The target was an archaeal ribosomal subunit interface protein.

Target sequence: MPEEPLNDTLELGGSIVLSGFRAIDGASMVILKKVIGNYVKKMSERAEKFEQLALTVKSVHENENSKKFELNAKLVDNGKVFNSEFVDKNIFVAVDSALKKLESERFK

Starting nanobody, numbered sequentially along its chain: EVQLVESGGGLVQPGGSLTLSCAASGFTVSKAIMAWYRQAPGKKRELVAGVFIDGSIVYMDSVKGRFTISRDNAKNSVYLQMNSLRAEDTAVYYCAAARSGDEGFGFAYWGQGTLVTVSS

Co-folded model of the target and the binder:
């Protein structure tokens, strides 16, 4: 059974855009913002021209008793676009893994 | 069965130090996001520090520079070294874990807590 999309847009400043995060409780968002901020700092220090980090989360149901988070991450560095995606039942794992993969894709 | 068992709490004077331990069973700490939370009487539970699967670490601002989270994969344990303790650090401290495949937002597994009291 599909659940309502988590599509919304939140700008955190510094060219960070989050979409679909509105349903996440405030306590969890404190942690996610710190993790995202740490990745942005690391990537900005190594980027040619850091322009944007965008994260989109969507809920995906396997059945009525199970759902997963599909996390899509995008980095725009000097006009070049890098993408990653990761799926997990846990939002912390999904966000962390997608960002780690994105960092690896850009800075191998 | 997943279990998290905290230890190391106690009474300490301001400016003192204390090390909290969290022993995990039923999963491998290196494959989970591990965190310390605390709850003072009458207050909401709040994040203290977290360590992610890749070893990335986050701290709440009020403890940064005073507290250090660490992970010992051989002992399947997580530690919180607390230095320069203040009265405002008085709380029950909880270990928490989030594993790949755990449903929901945040941490699915919690210990029972260990009390830290900082008083002169």
């Amino acid at each position: 059974m599909p659940e309502e999309p988590l599509n919304d847009t939140l700008e955190l400043g510094g060219s960070i855009v989050l979409s679909g995060f509105r349903a996440i409780d405030g306590a969890s968002m404190v942690i996610l913002k710190k993790v995202i901020g740490n990745y942005v700092k690391k990537m900005s220090e190594r980027a040619e021209k850091f322009e944007q980090l965008a994260l989109t989360v969507k809920s995906v149901h396997e059945n009525e008793n199970s759902k997963k988070f599909e996390l899509n991450a995008k980095l725009v560095d000097n006009g070049k676009v890098f993408n990653s995606e990761f799926v997990d039942k846990n939002i912390f794992v999904a966000v962390d893994s997608a960002l780690k993969k994105l960092e690896s894709e850009r800075f191998k | 069965e997943v279990q998290l068992v905290e230890s190391g709490g106690g009474l300490v004077q301001p400016g003192g130090s204390l090390t909290l331990s969290c022993a995990a069973s039923g999963f491998t700490v290196s494959k989970a996001i591990m965190a310390w939370y605390r709850q003072a009487p009458g207050k909401k539970r709040e994040l203290v520090a977290g360590v992610f699967i890749d070893g990335s670490i986050v701290y709440m601002d009020s403890v940064k520079g005073r507290f250090t989270i660490s992970r010992d994969n051989a002992k399947n344990s997580v530690y919180l070294q607390m230095n320069s303790l203040r009265a405002e650090d008085t709380a029950v401290y909880y270990c928490a874990a989030a594993r790949s495949g755990d449903e929901g937002f945040g941490f699915a597994y919690w210990g029972q807590g260990t009390l830290v009291t900082v008083s002169s």

All structures and binding effects described here were computed rather than measured, and however plausible, they remain predictions.

The E103W candidate's predicted engagement with the target faded. In the binder's CDR3, E103 had rested against K89 in a target loop. Tryptophan added bulk and removed a negative charge beside that lysine, and either may have mattered, but the complex could not be modelled reliably. The starting design remained the current lead.

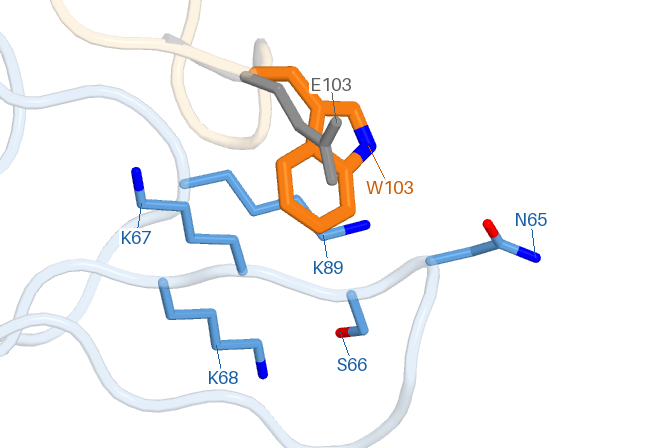
E103W near target residues K67 and K89, with the old side chain gray, the new one orange and the target's residues blue. Each close-up shows one of several predicted models, with close polar atoms joined by dashes; only those that persist from model to model count as bonds in the text.

Bearing S100A and D102R, the binder was expected to bind less strongly. In CDR3, S100 had hydrogen-bonded to target D88, while D102 had paired backbone to backbone with target N90. Alanine lacks serine's hydroxyl and arginine reversed a charge, but with no dependable structure and both mutations made together, their effects could not be separated.

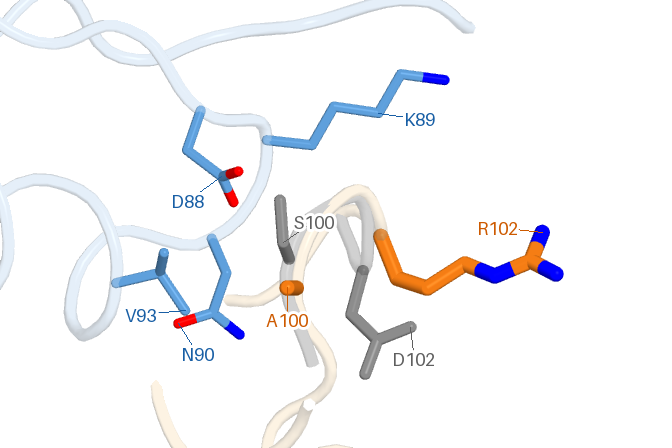
S100A and D102R beside target D88, K89 and N90.

The E103D mutation was roughly neutral for predicted binding. The shorter aspartate formed a salt bridge with target K89, where glutamate had simply lain against it. The new pairing brought no clear advantage, so the current lead kept E103.

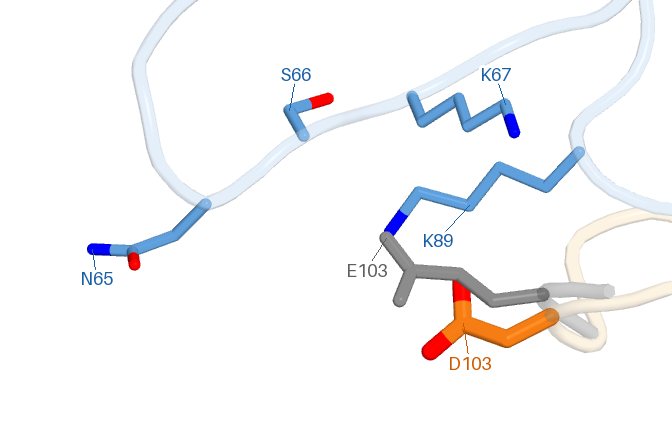
E103D with target K67 and K89.

For A98Y with F105T, the prediction was a probable loss in affinity. Binder A98 had only grazed target N90, F92 and V93, whereas F105 had nestled among target A23, I24, F69 and I91. The candidate's placement was uncertain; crowding by tyrosine and lost packing at threonine were both possible causes.

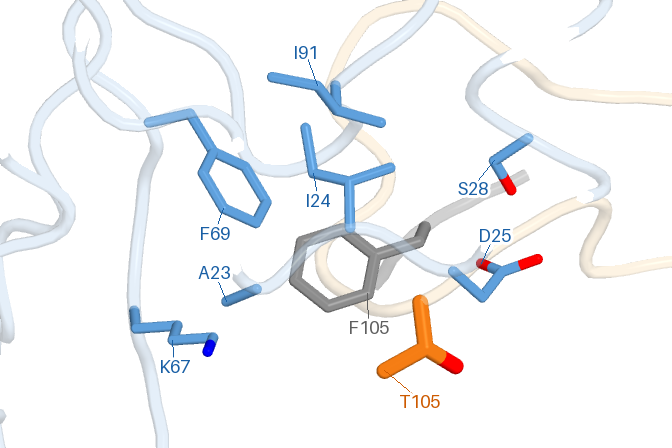
F105T, overlaid on the earlier pose, among target A23, I24, F69 and I91.

With I33A and F107L, modelled engagement fell sharply. In CDR1, I33 had contacted target F92 and V93, and in CDR3, F107 had met target I31 and F92. Shrinking both side chains may have left this hydrophobic, helical surface poorly covered, although no trustworthy arrangement emerged to confirm it.

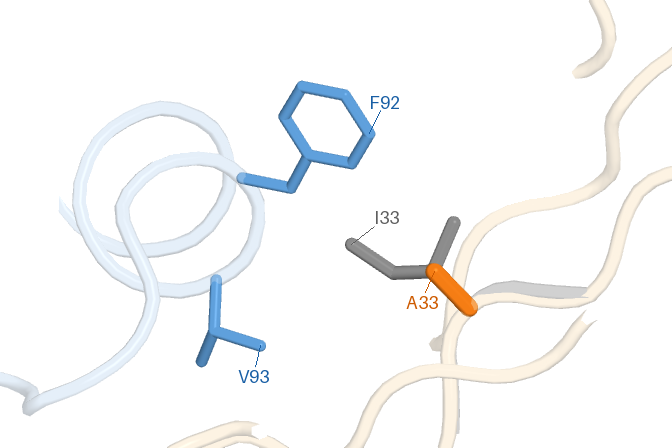
I33A, overlaid on the earlier pose, beside target F92 and V93.

Carrying S56R and E103D, the binder was predicted to hold the target less tightly, and its position was unresolved. In CDR2, S56 had lightly brushed target K42, while E103 had leaned on target K89. Because E103D alone had been about neutral, suspicion fell on the arginine, a large positive residue introduced near a lysine.

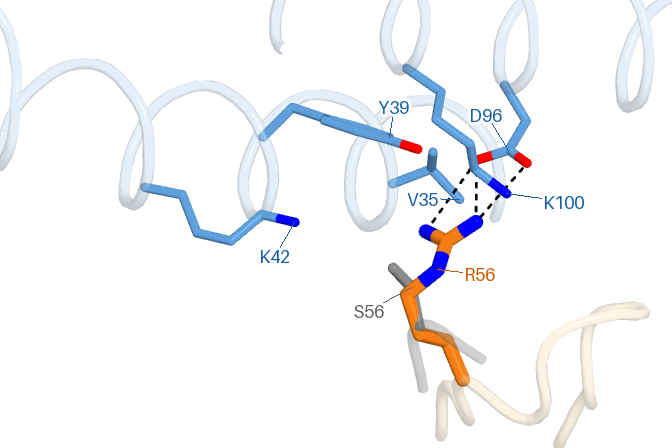
S56R near target Y39, K42 and D96.

The V58W mutation hurt computed binding. In CDR2, V58 had fitted against K34 and V35 on a target helix. The much larger indole ring probably did not suit that space, though the candidate yielded no reliable contacts to inspect.

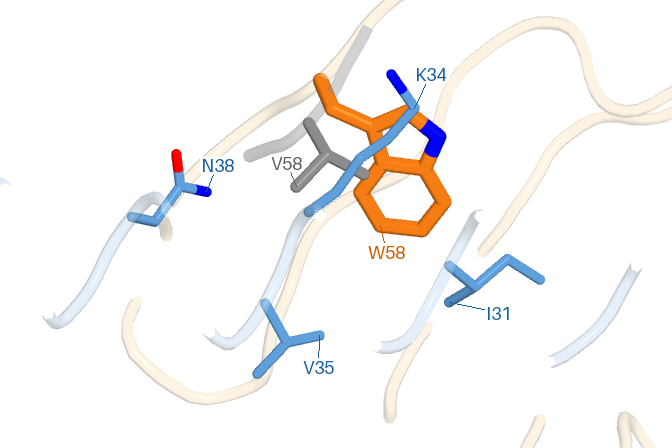
V58W with target I31, K34, V35 and N38.

The verdict on I33V with A98V was a predicted gain in affinity. Binder position 33 gave up its packing against target F92 and V93, keeping only a glancing contact with V93. Meanwhile V98 settled against target N90, which alanine had scarcely reached, and the binder's G104 backbone gained a hydrogen bond to N90. Shifting bulk between the two positions may have seated CDR3 better, but neither mutation was tested alone. Both were carried forward in the current lead.

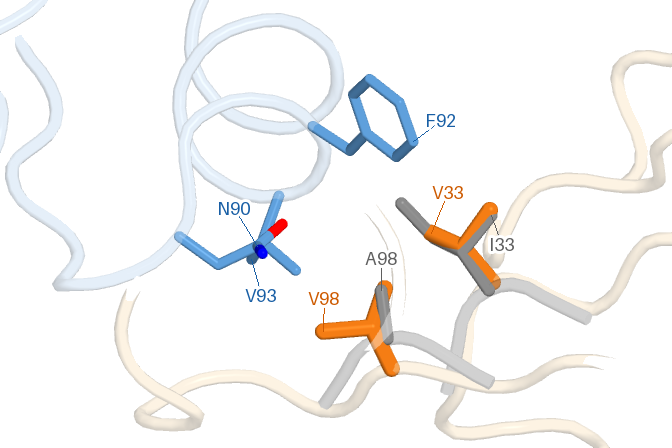
A98V and I33V beside target N90, F92 and V93.

The V98W candidate's expected engagement dropped steeply. Valine had sat against target N90, and with tryptophan the binder could no longer be placed with confidence. Together with the earlier tyrosine candidate, this suggested that position 98 had room for a small branched side chain but not an aromatic one.

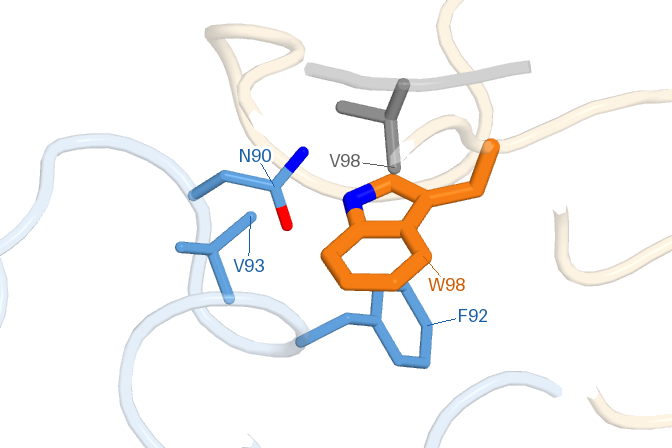
V98W near target N90, F92 and V93.

Bearing G106A and F107I, the binder was predicted to bind far less strongly. The G106 backbone had hydrogen-bonded to target N90, and the F107 ring had covered target I31 and F92. No convincing complex was obtained. Restricting the loop's backbone, removing the ring, or both could have been responsible.

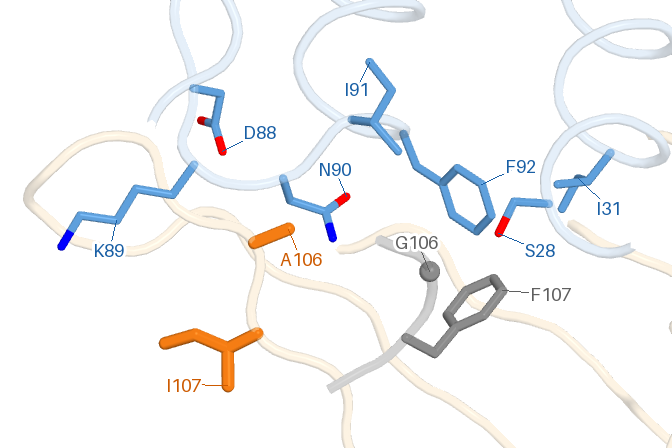
G106A and F107I, overlaid on the earlier pose, with target I31, N90 and F92.

The F105Q mutation greatly helped predicted binding. In the current lead, phenylalanine had lain against target I24, F69 and I91. Glutamine retained the I24 and I91 contacts and hydrogen-bonded to the backbone of target A23 and D25, while its own backbone bonded to target S28. Binder E103 also gained a hydrogen bond to the backbone of target K67. The amide apparently satisfied polar groups in a target loop that a phenyl ring could not. This candidate became the current lead.

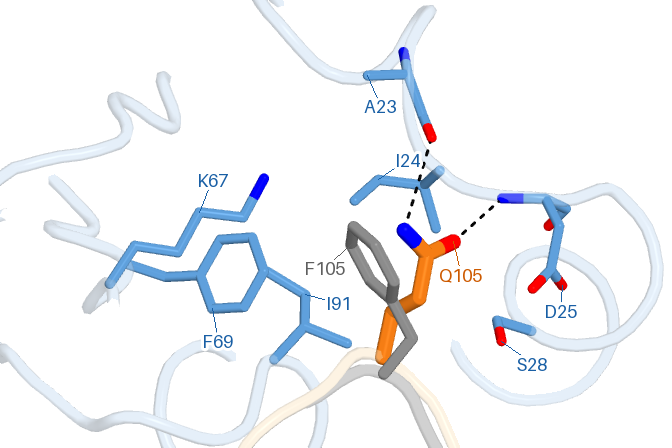
F105Q among target A23, I24, D25, S28 and I91.

For S56F with F107Y, the computed result was a large loss in affinity. Binder S56 had only skirted target Y39, K42 and D96, while F107 had pressed against target I31 and F92. A bulky ring in polar surroundings or a hydroxyl on a hydrophobic patch could each have been costly, but the binding geometry was too uncertain to tell.

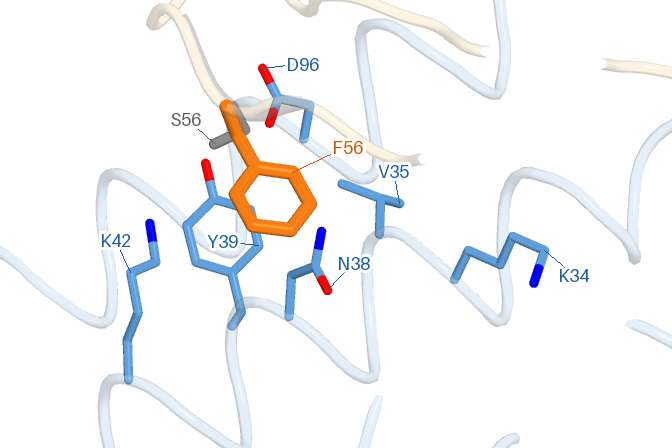
S56F, overlaid on the earlier pose, near target Y39, K42 and D96.

With E103Q and G106W, predicted engagement weakened greatly, and no credible placement was found. Binder E103 had bonded to the backbone of target K67, and the G106 backbone to target N90. Replacing glycine with tryptophan was the more drastic change and may have distorted CDR3, although the lost charge could also have contributed.

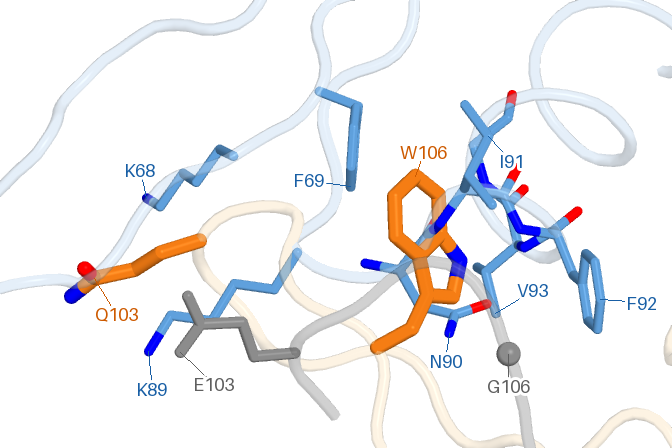
G106W and E103Q, overlaid on the earlier pose, with target K89, N90, I91 and F92.

Carrying G106A alone, the binder was expected to bind less strongly. Its backbone hydrogen bond to target N90 survived, so the contacts did not explain the decline. Glycine may have allowed a loop conformation that even a methyl group strained.

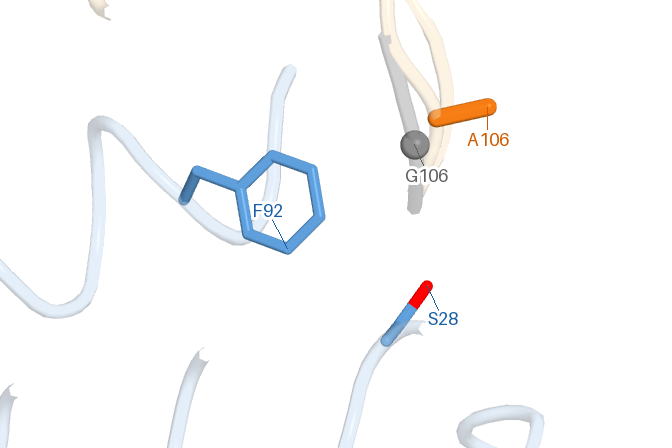
G106A beside target S28 and F92.

The F52S mutation severely hurt modelled binding. In CDR2, F52 had spanned target I31, V35, F92 and D96, whereas serine hardly reached V35. Binder D54 also lost its contacts with target Y39 and K100, and binder I57 lost its backbone bond to target N38. New contacts appeared, from binder V33 and V98 to target F92 and from binder S56 to N38, but evidently did not compensate. The ring seemed to anchor the surrounding loop.

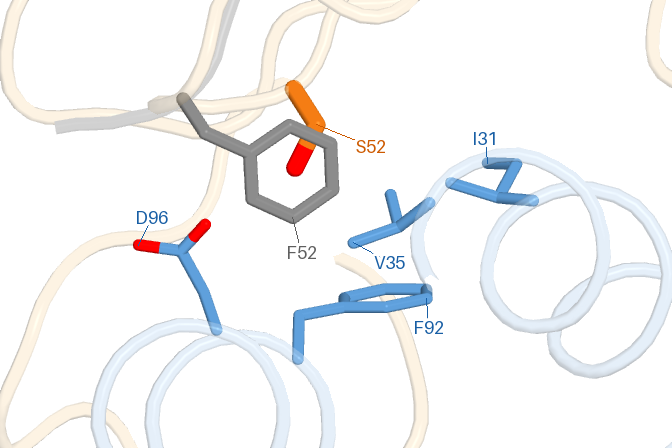
F52S among target I31, V35, F92 and D96.

The reading on D54S was a large predicted gain in affinity. Binder D54 had hydrogen-bonded to target Y39 and rested against target K100, but its negative charge lay close to target D96. Serine preserved both contacts and bonded to D96 through its side chain and backbone. A likely repulsion had thus given way to hydrogen bonding, and S54 joined the current lead.

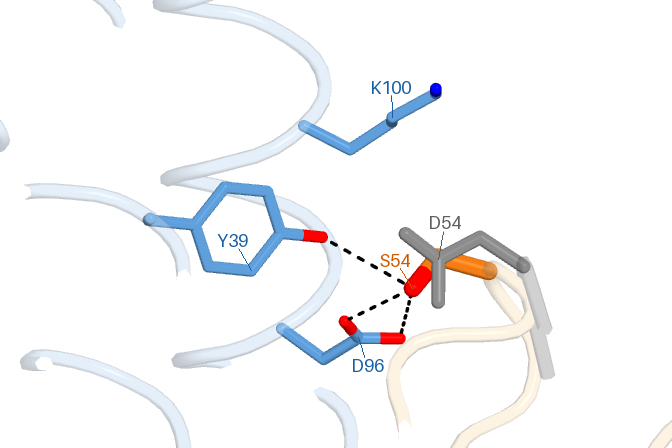
D54S with target Y39, D96 and K100.

The S54K candidate's predicted engagement remained about steady. Lysine lost serine's side-chain hydrogen bonds to target Y39 and D96, but kept the backbone bond to D96 and lay along target D96 and K100. The binder's I53 backbone also gained a bond to D96. That such different residues fared alike suggested that removing the negative charge had mattered most. The current lead retained serine.

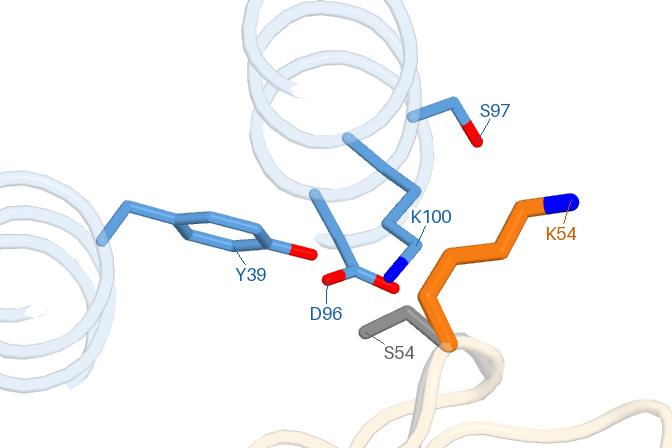
S54K near target Y39, D96, S97 and K100.

The best design overall combined I33V, D54S, A98V and F105Q. It was predicted to bind far better than the starting nanobody, through a confidently modelled interface.

Final sequence: EVQLVESGGGLVQPGGSLTLSCAASGFTVSKAVMAWYRQAPGKKRELVAGVFISGSIVYMDSVKGRFTISRDNAKNSVYLQMNSLRAEDTAVYYCAAVRSGDEGQGFAYWGQGTLVTVSS

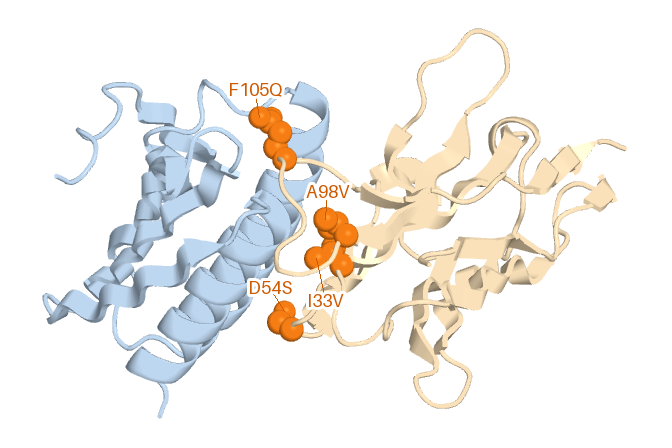
The whole final complex, with the target pale blue, the binder pale orange and the side chains that differ from the start as orange spheres.

Against this target's helices, the predictions favored hydrophobic cover over I31, V35 and F92, centred on a phenylalanine at binder position 52. Binder F107 also appeared worth keeping, although it was only ever changed alongside another residue. Position 58 did better with valine than tryptophan, and position 54, facing target D96, preferred serine or lysine to aspartate. Backbone bonds from binder I57 and Y59 to target N38 and K34, and a salt bridge from framework D61 to K34, supported this side of the interface.

In CDR3, the predictions favored hydrogen bonding from binder residues 100 to 106 to the target stretch from D88 to I91, largely through the binder's backbone. They also favored glycine at 106, glutamine at 105 to reach the backbone of target A23 and D25, and the pair of valines at binder positions 33 and 98. The changes to avoid were shrinking F52, placing a negative charge at 54, adding a side chain at 106, and introducing bulky residues at 58, 98, 103 and probably 56.